# Side-chain swaps in a minibinder against a Bacillales minor capsid protein

Target sequence: MPSDFIDDMANHLEAKFTLFDSFSVDVLPEDLNAITIRRTPAAPLERYLDDSRDWIIAFQILVKHQNQGQAIDTMNQLTIYLDELGPNAVTSADGSYQFIKSEIYTMPLLVEKDSRGSYIYSALFNATITKN

Starting binder sequence: SEIERLEEEIAALNNLHRALKRRHRELAEVDPEGSREAKEAAGAVLLRGMSLLRELYRKEQEAQ

The two are predicted to dock like this:
């Protein structure tokens, strides 16, 4: 696997935007307001890569916030940016891969209003990278 | 209710978006013009879905 693409993407997004929180990786925190990025199962087979250097990394972003409008606005901002994001936008920290593109796979939607009143939105994305 | 109608429409747009992205990929080599049209349609559906999320929020605030 390339050096941690999920960490590199989280760092990139934190540098690109003024977000209400930094990204947590893999686990959505119990905090009332949080943002999470995590890997999910790979994208559909039509993007099957015969070149062993090319990878499709599927990932999910979760946005949790007490203010529903804030959760929606944050998720929409991230989604429009990540859809059709082009080559070299994300820098590999150790140079092990080249970022080629990302795109939305599943549009944002509300998946939960938790017992403490926070709203949780989810969107799914695919990134394409080439291993160096 | 209007909230339920919006929720149903957002779900339908999600399904349509996925279908259009699939069509874009399937047509890429055999029908490049159709592929481009599917991609453009998917972008329009995405923007509409984002707009409906804001409308749903407004309606929920009005119901309080």

The target is a minor capsid protein from Bacillales, or possibly one domain of it, and the binder is a 64-residue minibinder. All structures and outcomes here are computed predictions that have not been tested in the laboratory.

The target site has a helical side, including Q68, I72, D73, T79, I80 and D83, and a stretch of strand and loop from E103 to L109. In the starting design, binder helix 1 lies mainly along that stretch, meeting target Y105 and M107. Binder helix 2 follows the helical side and also reaches target I104, M107 and P108. Each variant is made from the running best and compared with it, beginning with the starting design.

## E to I at position 37, M to S at 50, Y to I at 57

These helix 2 swaps are predicted to be very harmful. Binder E37 has no consistent partner, but M50 rests on target N76, T79 and I80, and binder Y57 covers target Q68, G69 and I72. The variant cannot be placed reliably. Serine's much smaller nonpolar surface is one plausible cause, though the swaps are not tested separately.

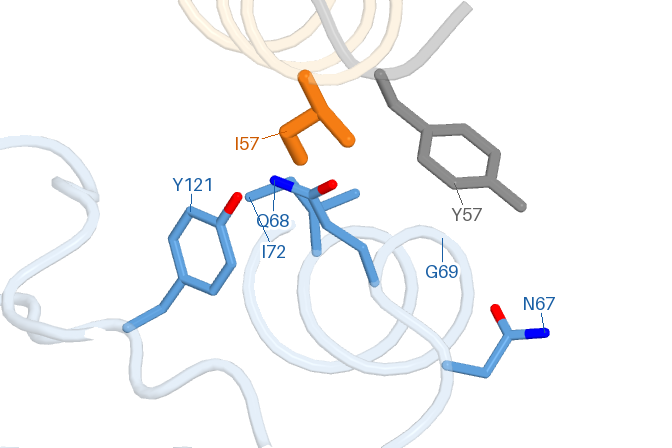
Y to I at position 57, with the old side chain gray, the new one orange, and target residues including Q68, G69 and I72 blue. These views use one predicted model apiece and draw its polar contacts as dashes; only those that persist from model to model count as bonds in the text.

## K to L at position 21

This single swap in helix 1 is computed to be strongly favorable and becomes the running best. The lysine forms salt bridges with target D83 and E103, whereas leucine lies against target I104 and Y105. Binder K39 now pairs with both acids, and binder L46 gains target T79. Binder N14 loses its backbone hydrogen bond to target M107, and binder R18 its packing against target Y105.

The likely explanation is a better division of labor: leucine covers a hydrophobic patch on the strand while another lysine satisfies the nearby charges.

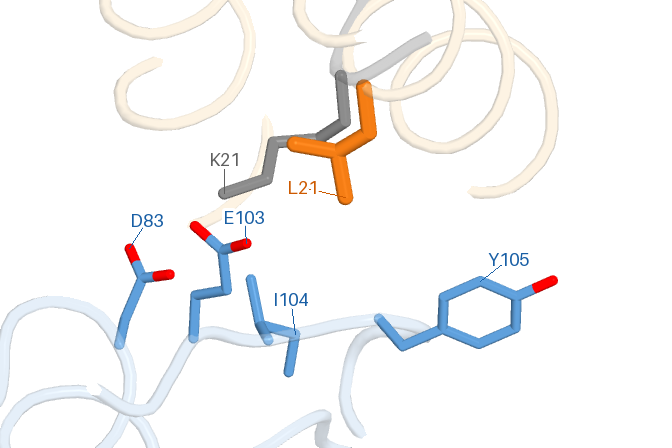
K to L at position 21, beside target D83, E103, I104 and Y105.

## L to M at position 13, H to N at 17, V to L at 45, L to H at 46

The combination is predicted to be severely damaging. Binder L13 and V45 only graze target M107, but H17 on helix 1 and L46 on helix 2 both press against it. No dependable binding arrangement emerges for the variant. Shortening residue 17 and making residue 46 polar may leave that methionine poorly covered.

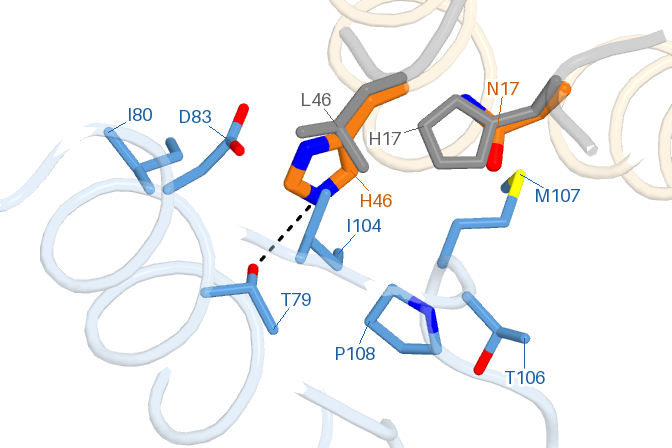
L to H at position 46 and H to N at 17, with target T79, D83, I104 and M107.

## L to Y at position 46

On its own, this swap is computed to be highly unfavorable. Binder L46 sits between the two sides of the site, against target T79, D83 and M107. With tyrosine there, the binder's placement becomes uncertain. A rigid ring with a polar tip probably fits poorly in a space that accepts an aliphatic chain.

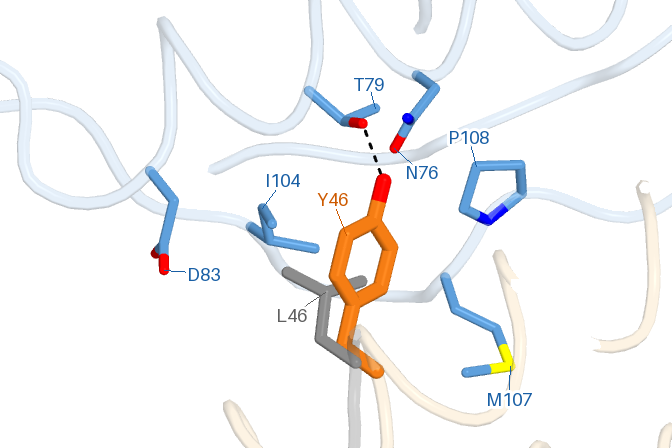
L to Y at position 46, among target T79, D83, I104 and M107.

## V to W at position 45, L to S at 53, R to V at 54

This helix 2 variant is predicted to be harmful. Binder W45 only brushes target M107, as valine does. Serine gives up the packing of binder L53 against target P108 and Y121, and valine cannot keep the salt bridge from binder R54 to target D73. Both shorter residues just skim target I72. A new contact between binder R25 and target Y105 apparently does not compensate.

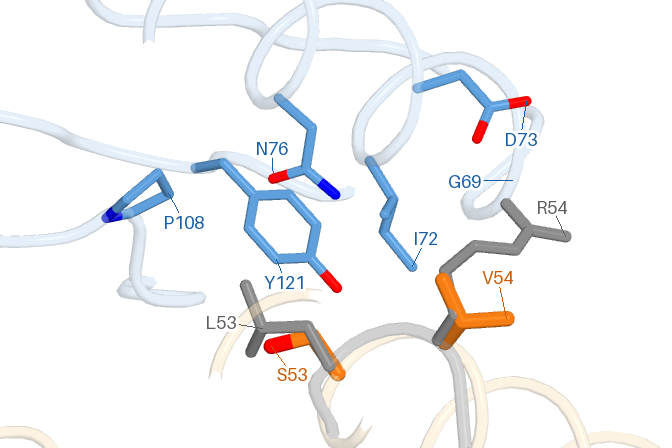
L to S at position 53 and R to V at 54, near target I72, D73, P108 and Y121.

## N to R at position 14, H to K at 17, R to Q at 54

Together these swaps are predicted to be very damaging. In the running best, binder N14 and H17 contact target M107, and binder R54 pairs with target D73. The variant's contacts are too uncertain to interpret. Long cationic chains may be poor neighbors for the methionine, and glutamine has no charge to offer the aspartate.

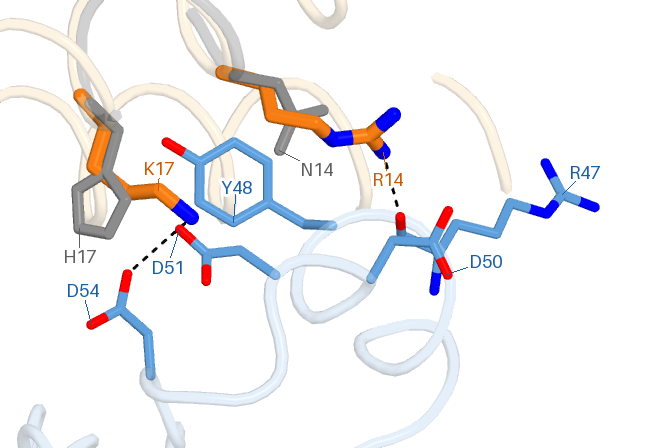
H to K at position 17 and N to R at 14, with target R47, Y48, D50, D51 and D54.

## N to Q at position 14, L to M at 46, Y to L at 57

This set is predicted to be advantageous, and all three swaps are carried forward. Binder Q14 keeps target M107 and extends to L109. Binder M46 retains the leucine's partners and adds target I104. Binder L57 holds target Q68 and I72 but releases G69, while the binder's neighboring L53 gains target I72.

Flexible methionine may fill the center of the site in a way tyrosine cannot, although the gain belongs to the set as a whole.

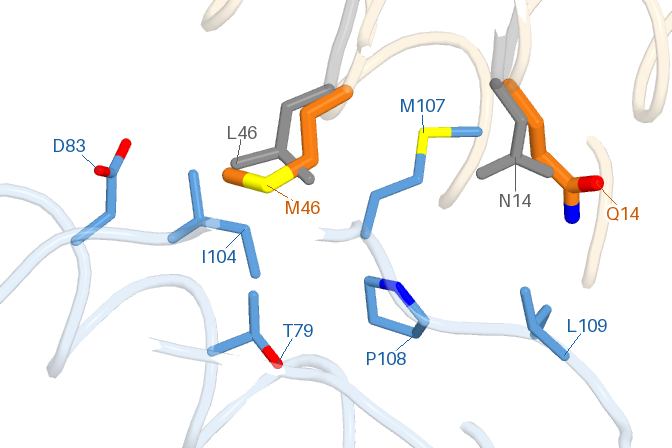
L to M at position 46 and N to Q at 14, with target T79, I104, M107 and L109.

## L to F at position 13, Q to E at 14, R to K at 25, K to L at 39

The result is computed to be strongly unfavorable. Binder L13 and R25 are marginal to the interface, but Q14 lies against target M107 and L109, and binder K39 bridges target D83 and E103. The variant has no trustworthy placement. Putting a charge beside nonpolar residues while removing one from beside the acids could be a mismatch in both places.

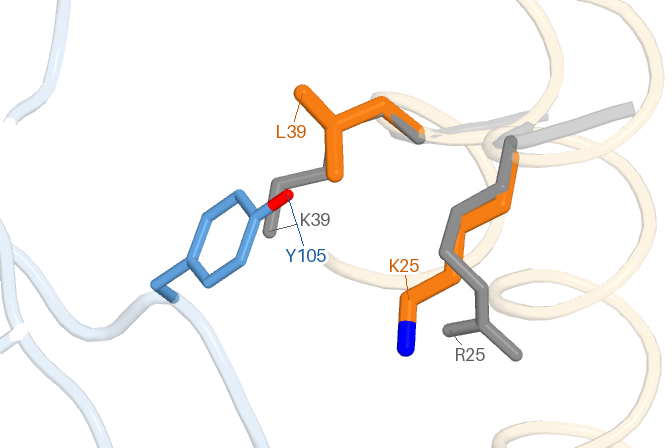
K to L at position 39 and R to K at 25, with target Y105.

## Q to E at position 14, R to V at 25, M to S at 46 and 50

These swaps are predicted to be highly harmful. The two helix 2 methionines span the middle of the site, between them covering target N76, T79, I80, D83, I104, M107 and P108. Where the variant would sit is unclear. Serines are probably too small to cover this surface, and the helix 1 swaps may add to the loss.

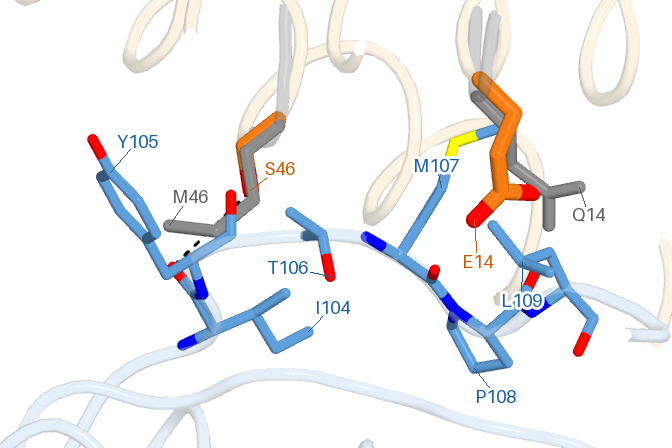
M to S at position 46 and Q to E at 14, along target I104 to L109.

## I to E at position 10, E to A at 29, L to M at 47, R to M at 54

This variant is predicted to be tolerated, with essentially no change, so the running best stays. Binder residue 10 trades a glancing contact with target M107 for one with L109, and binder residue 29 remains unengaged. Binder M47 meets target I80 just as leucine does.

Binder M54 keeps target I72 but loses the salt bridge to D73, while binder Q14 gains hydrogen bonds to the backbone of target M107 and P108. Either that bridge is dispensable or the other changes offset its loss.

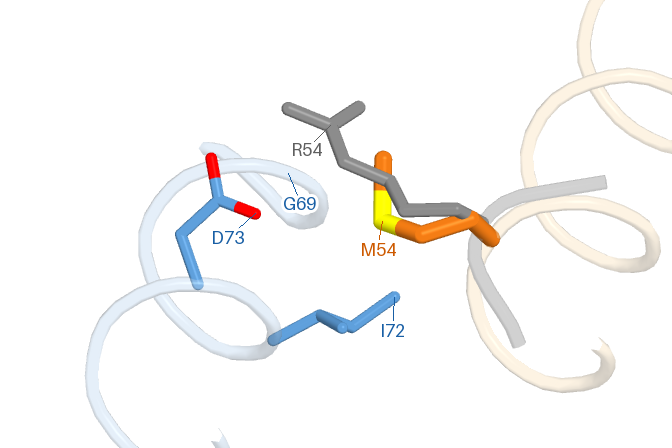
R to M at position 54, beside target G69, I72 and D73.

## L to A at position 21, E to F at 29, M to V at 46, E to V at 60

Here the swaps are computed to be very unfavorable. Binder A21 loses target I104 and Y105, binder V46 scarcely reaches target I104 and M107, and F29 finds no steady partner. The binder shifts, taking its H17 off target I104 and M107 and its K39 off target D83. New contacts, including binder V60 against target Q68, G69 and I72, seem unable to replace the central packing.

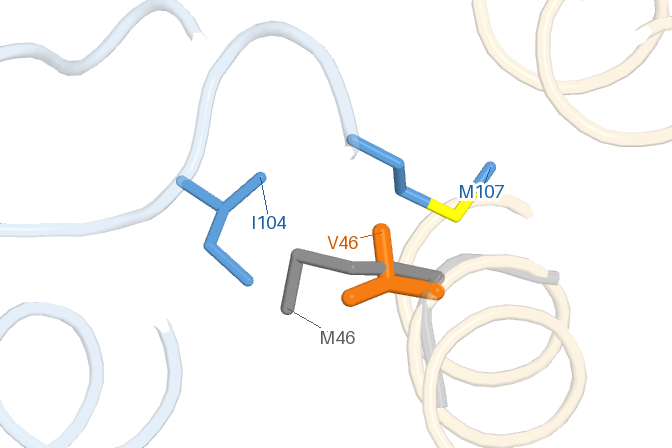
M to V at position 46, with target I104 and M107.

## K to Y at position 39

This lone helix 2 swap is predicted to be severely damaging. Tyrosine hydrogen-bonds to target D83 and lies against target E84 and E103, but the lysine's salt bridges to D83 and E103 are gone. Since the new residue still touches the acidic patch, positive charge is probably what matters here.

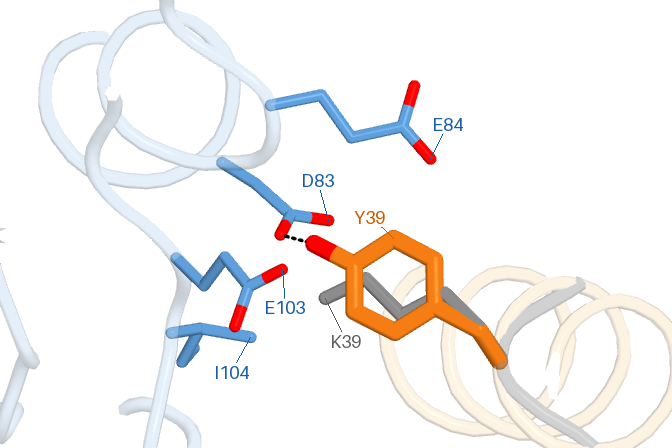
K to Y at position 39, facing target D83, E84 and E103.

## N to D at position 15, E to L at 29, L to M at 53, E to Q at 60

The combination is predicted to be helpful and becomes the running best. Binder residues 15 and 29 have no steady partners before or after. Binder M53 meets target I72 and Y121, as leucine does, and binder residue 60 still only grazes target Q68. Elsewhere, binder R25 settles against target Y105, and binder Q14 loses target L109. These small changes do not clearly explain the gain.

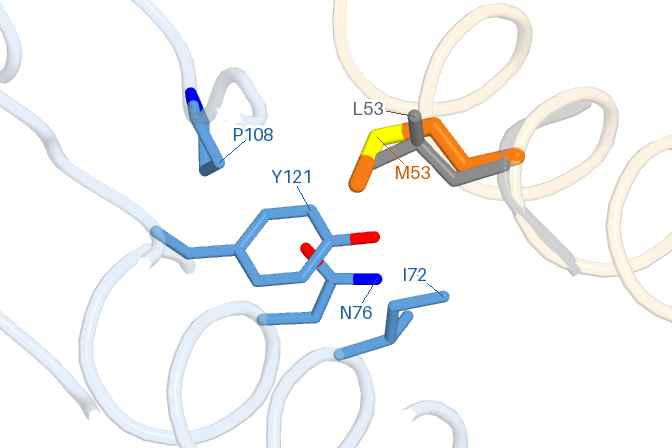
L to M at position 53, with target I72, N76, P108 and Y121.

## H to Y at position 17, L to M at 21, G to A at 49, M to L at 53

This set is computed to be strongly unfavorable. Binder H17 and L21 together cover target I104, Y105 and M107, and binder G49 lightly touches M107. The variant's own contacts cannot be assigned with confidence. Leucine at 53 is present in earlier running bests, so suspicion falls on the other swaps, which may crowd the strand and loop.

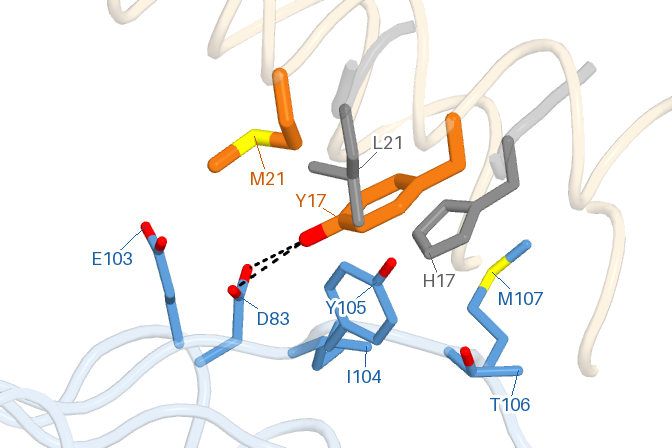
H to Y at position 17 and L to M at 21, near target I104, Y105 and M107.

## Q to W at position 14, L to W at 21, R to N at 54, L to Y at 57

These swaps are predicted to be very harmful. Tryptophans replace the helix 1 residues that contact target M107, I104 and Y105, and asparagine removes the charge paired with target D73. Binder residue 57 reverts to its starting identity. No reliable complex results, perhaps because the bulky rings hold helix 1 away from the strand.

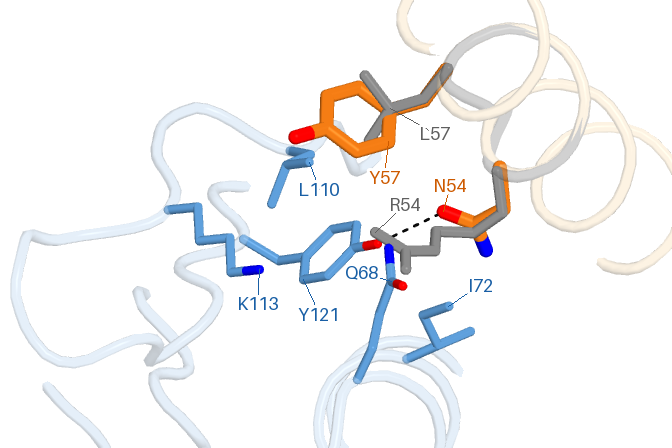
L to Y at position 57 and R to N at 54, with target Q68, I72 and Y121.

## H to E at position 24, R to K at 25, M to R at 50, R to Y at 54

The variant is predicted to be highly damaging. Binder R50 keeps target N76 and I80 but loses T79 and P108. Binder Y54 stays on target I72 and exchanges the D73 salt bridge for a hydrogen bond. On helix 1, residues 24 and 25 disengage, and H17 and L21 both lose target I104. A charge in the central packing may unsettle the interface, as might binder E24 near the acidic target E103.

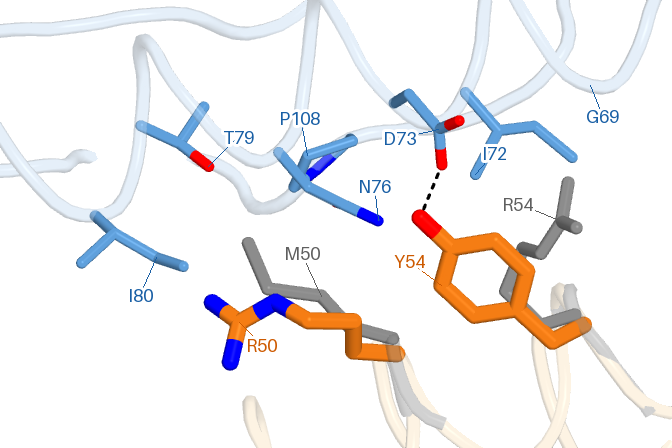
M to R at position 50 and R to Y at 54, with target I72, D73, N76, T79 and I80.

## L to V at position 21, G to F at 49, M to H at 53, L to S at 57

Taken together, the swaps are computed to be very unfavorable. Binder V21 hardly reaches target I104 and Y105. Binder H53 and S57 both lose target I72, though the serine hydrogen-bonds to target Q68. Binder F49 adds packing against target M107, P108 and L109, but uncovering the other hydrophobic patches likely costs more.

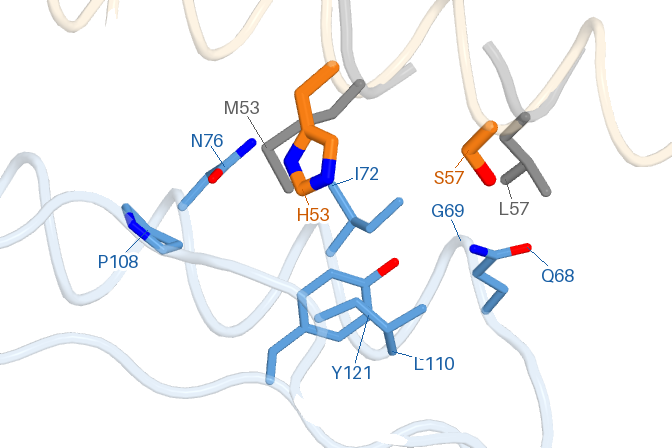
M to H at position 53 and L to S at 57, with target Q68, I72 and Y121.

## The resulting design

The overall best design is: SEIERLEEEIAALQDLHRALLRRHRELALVDPEGSREAKEAAGAVMLRGMSLMRELLRKQQEAQ

It carries K to L at position 21, then N to Q at 14, L to M at 46 and Y to L at 57, then N to D at 15, E to L at 29, L to M at 53 and E to Q at 60. Relative to the start, these swaps are computed to be strongly favorable, and the interface is predicted with confidence.

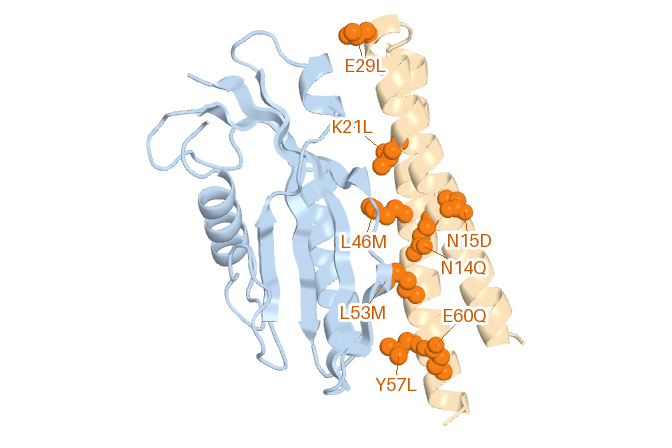
The whole final complex, with the target pale blue, the binder pale orange, and side chains that differ from the start as orange spheres.

## What this target wants from a binder

The predictions favor a hydrophobic face of medium-sized side chains with a positive charge at its edge. The firmest lessons come from single swaps: leucine rather than lysine at binder position 21 to cover target I104 and Y105, lysine at 39 to pair with target D83 and E103, and no tyrosine at 46, where leucine or methionine fits.

Combined swaps suggest, less directly, keeping binder Q14 and H17 against target M107, methionine at 50 over target T79 and I80, and aliphatic residues at 53 and 57 around target I72. Binder R54 pairs with target D73, but methionine there is tolerated in one combination.

The predictions disfavor variants that shrink binder residues 21, 46 or 50, put charges or bulky rings into the central packing, or remove the charge at 39. New contacts elsewhere do not make up for those losses in any variant tried.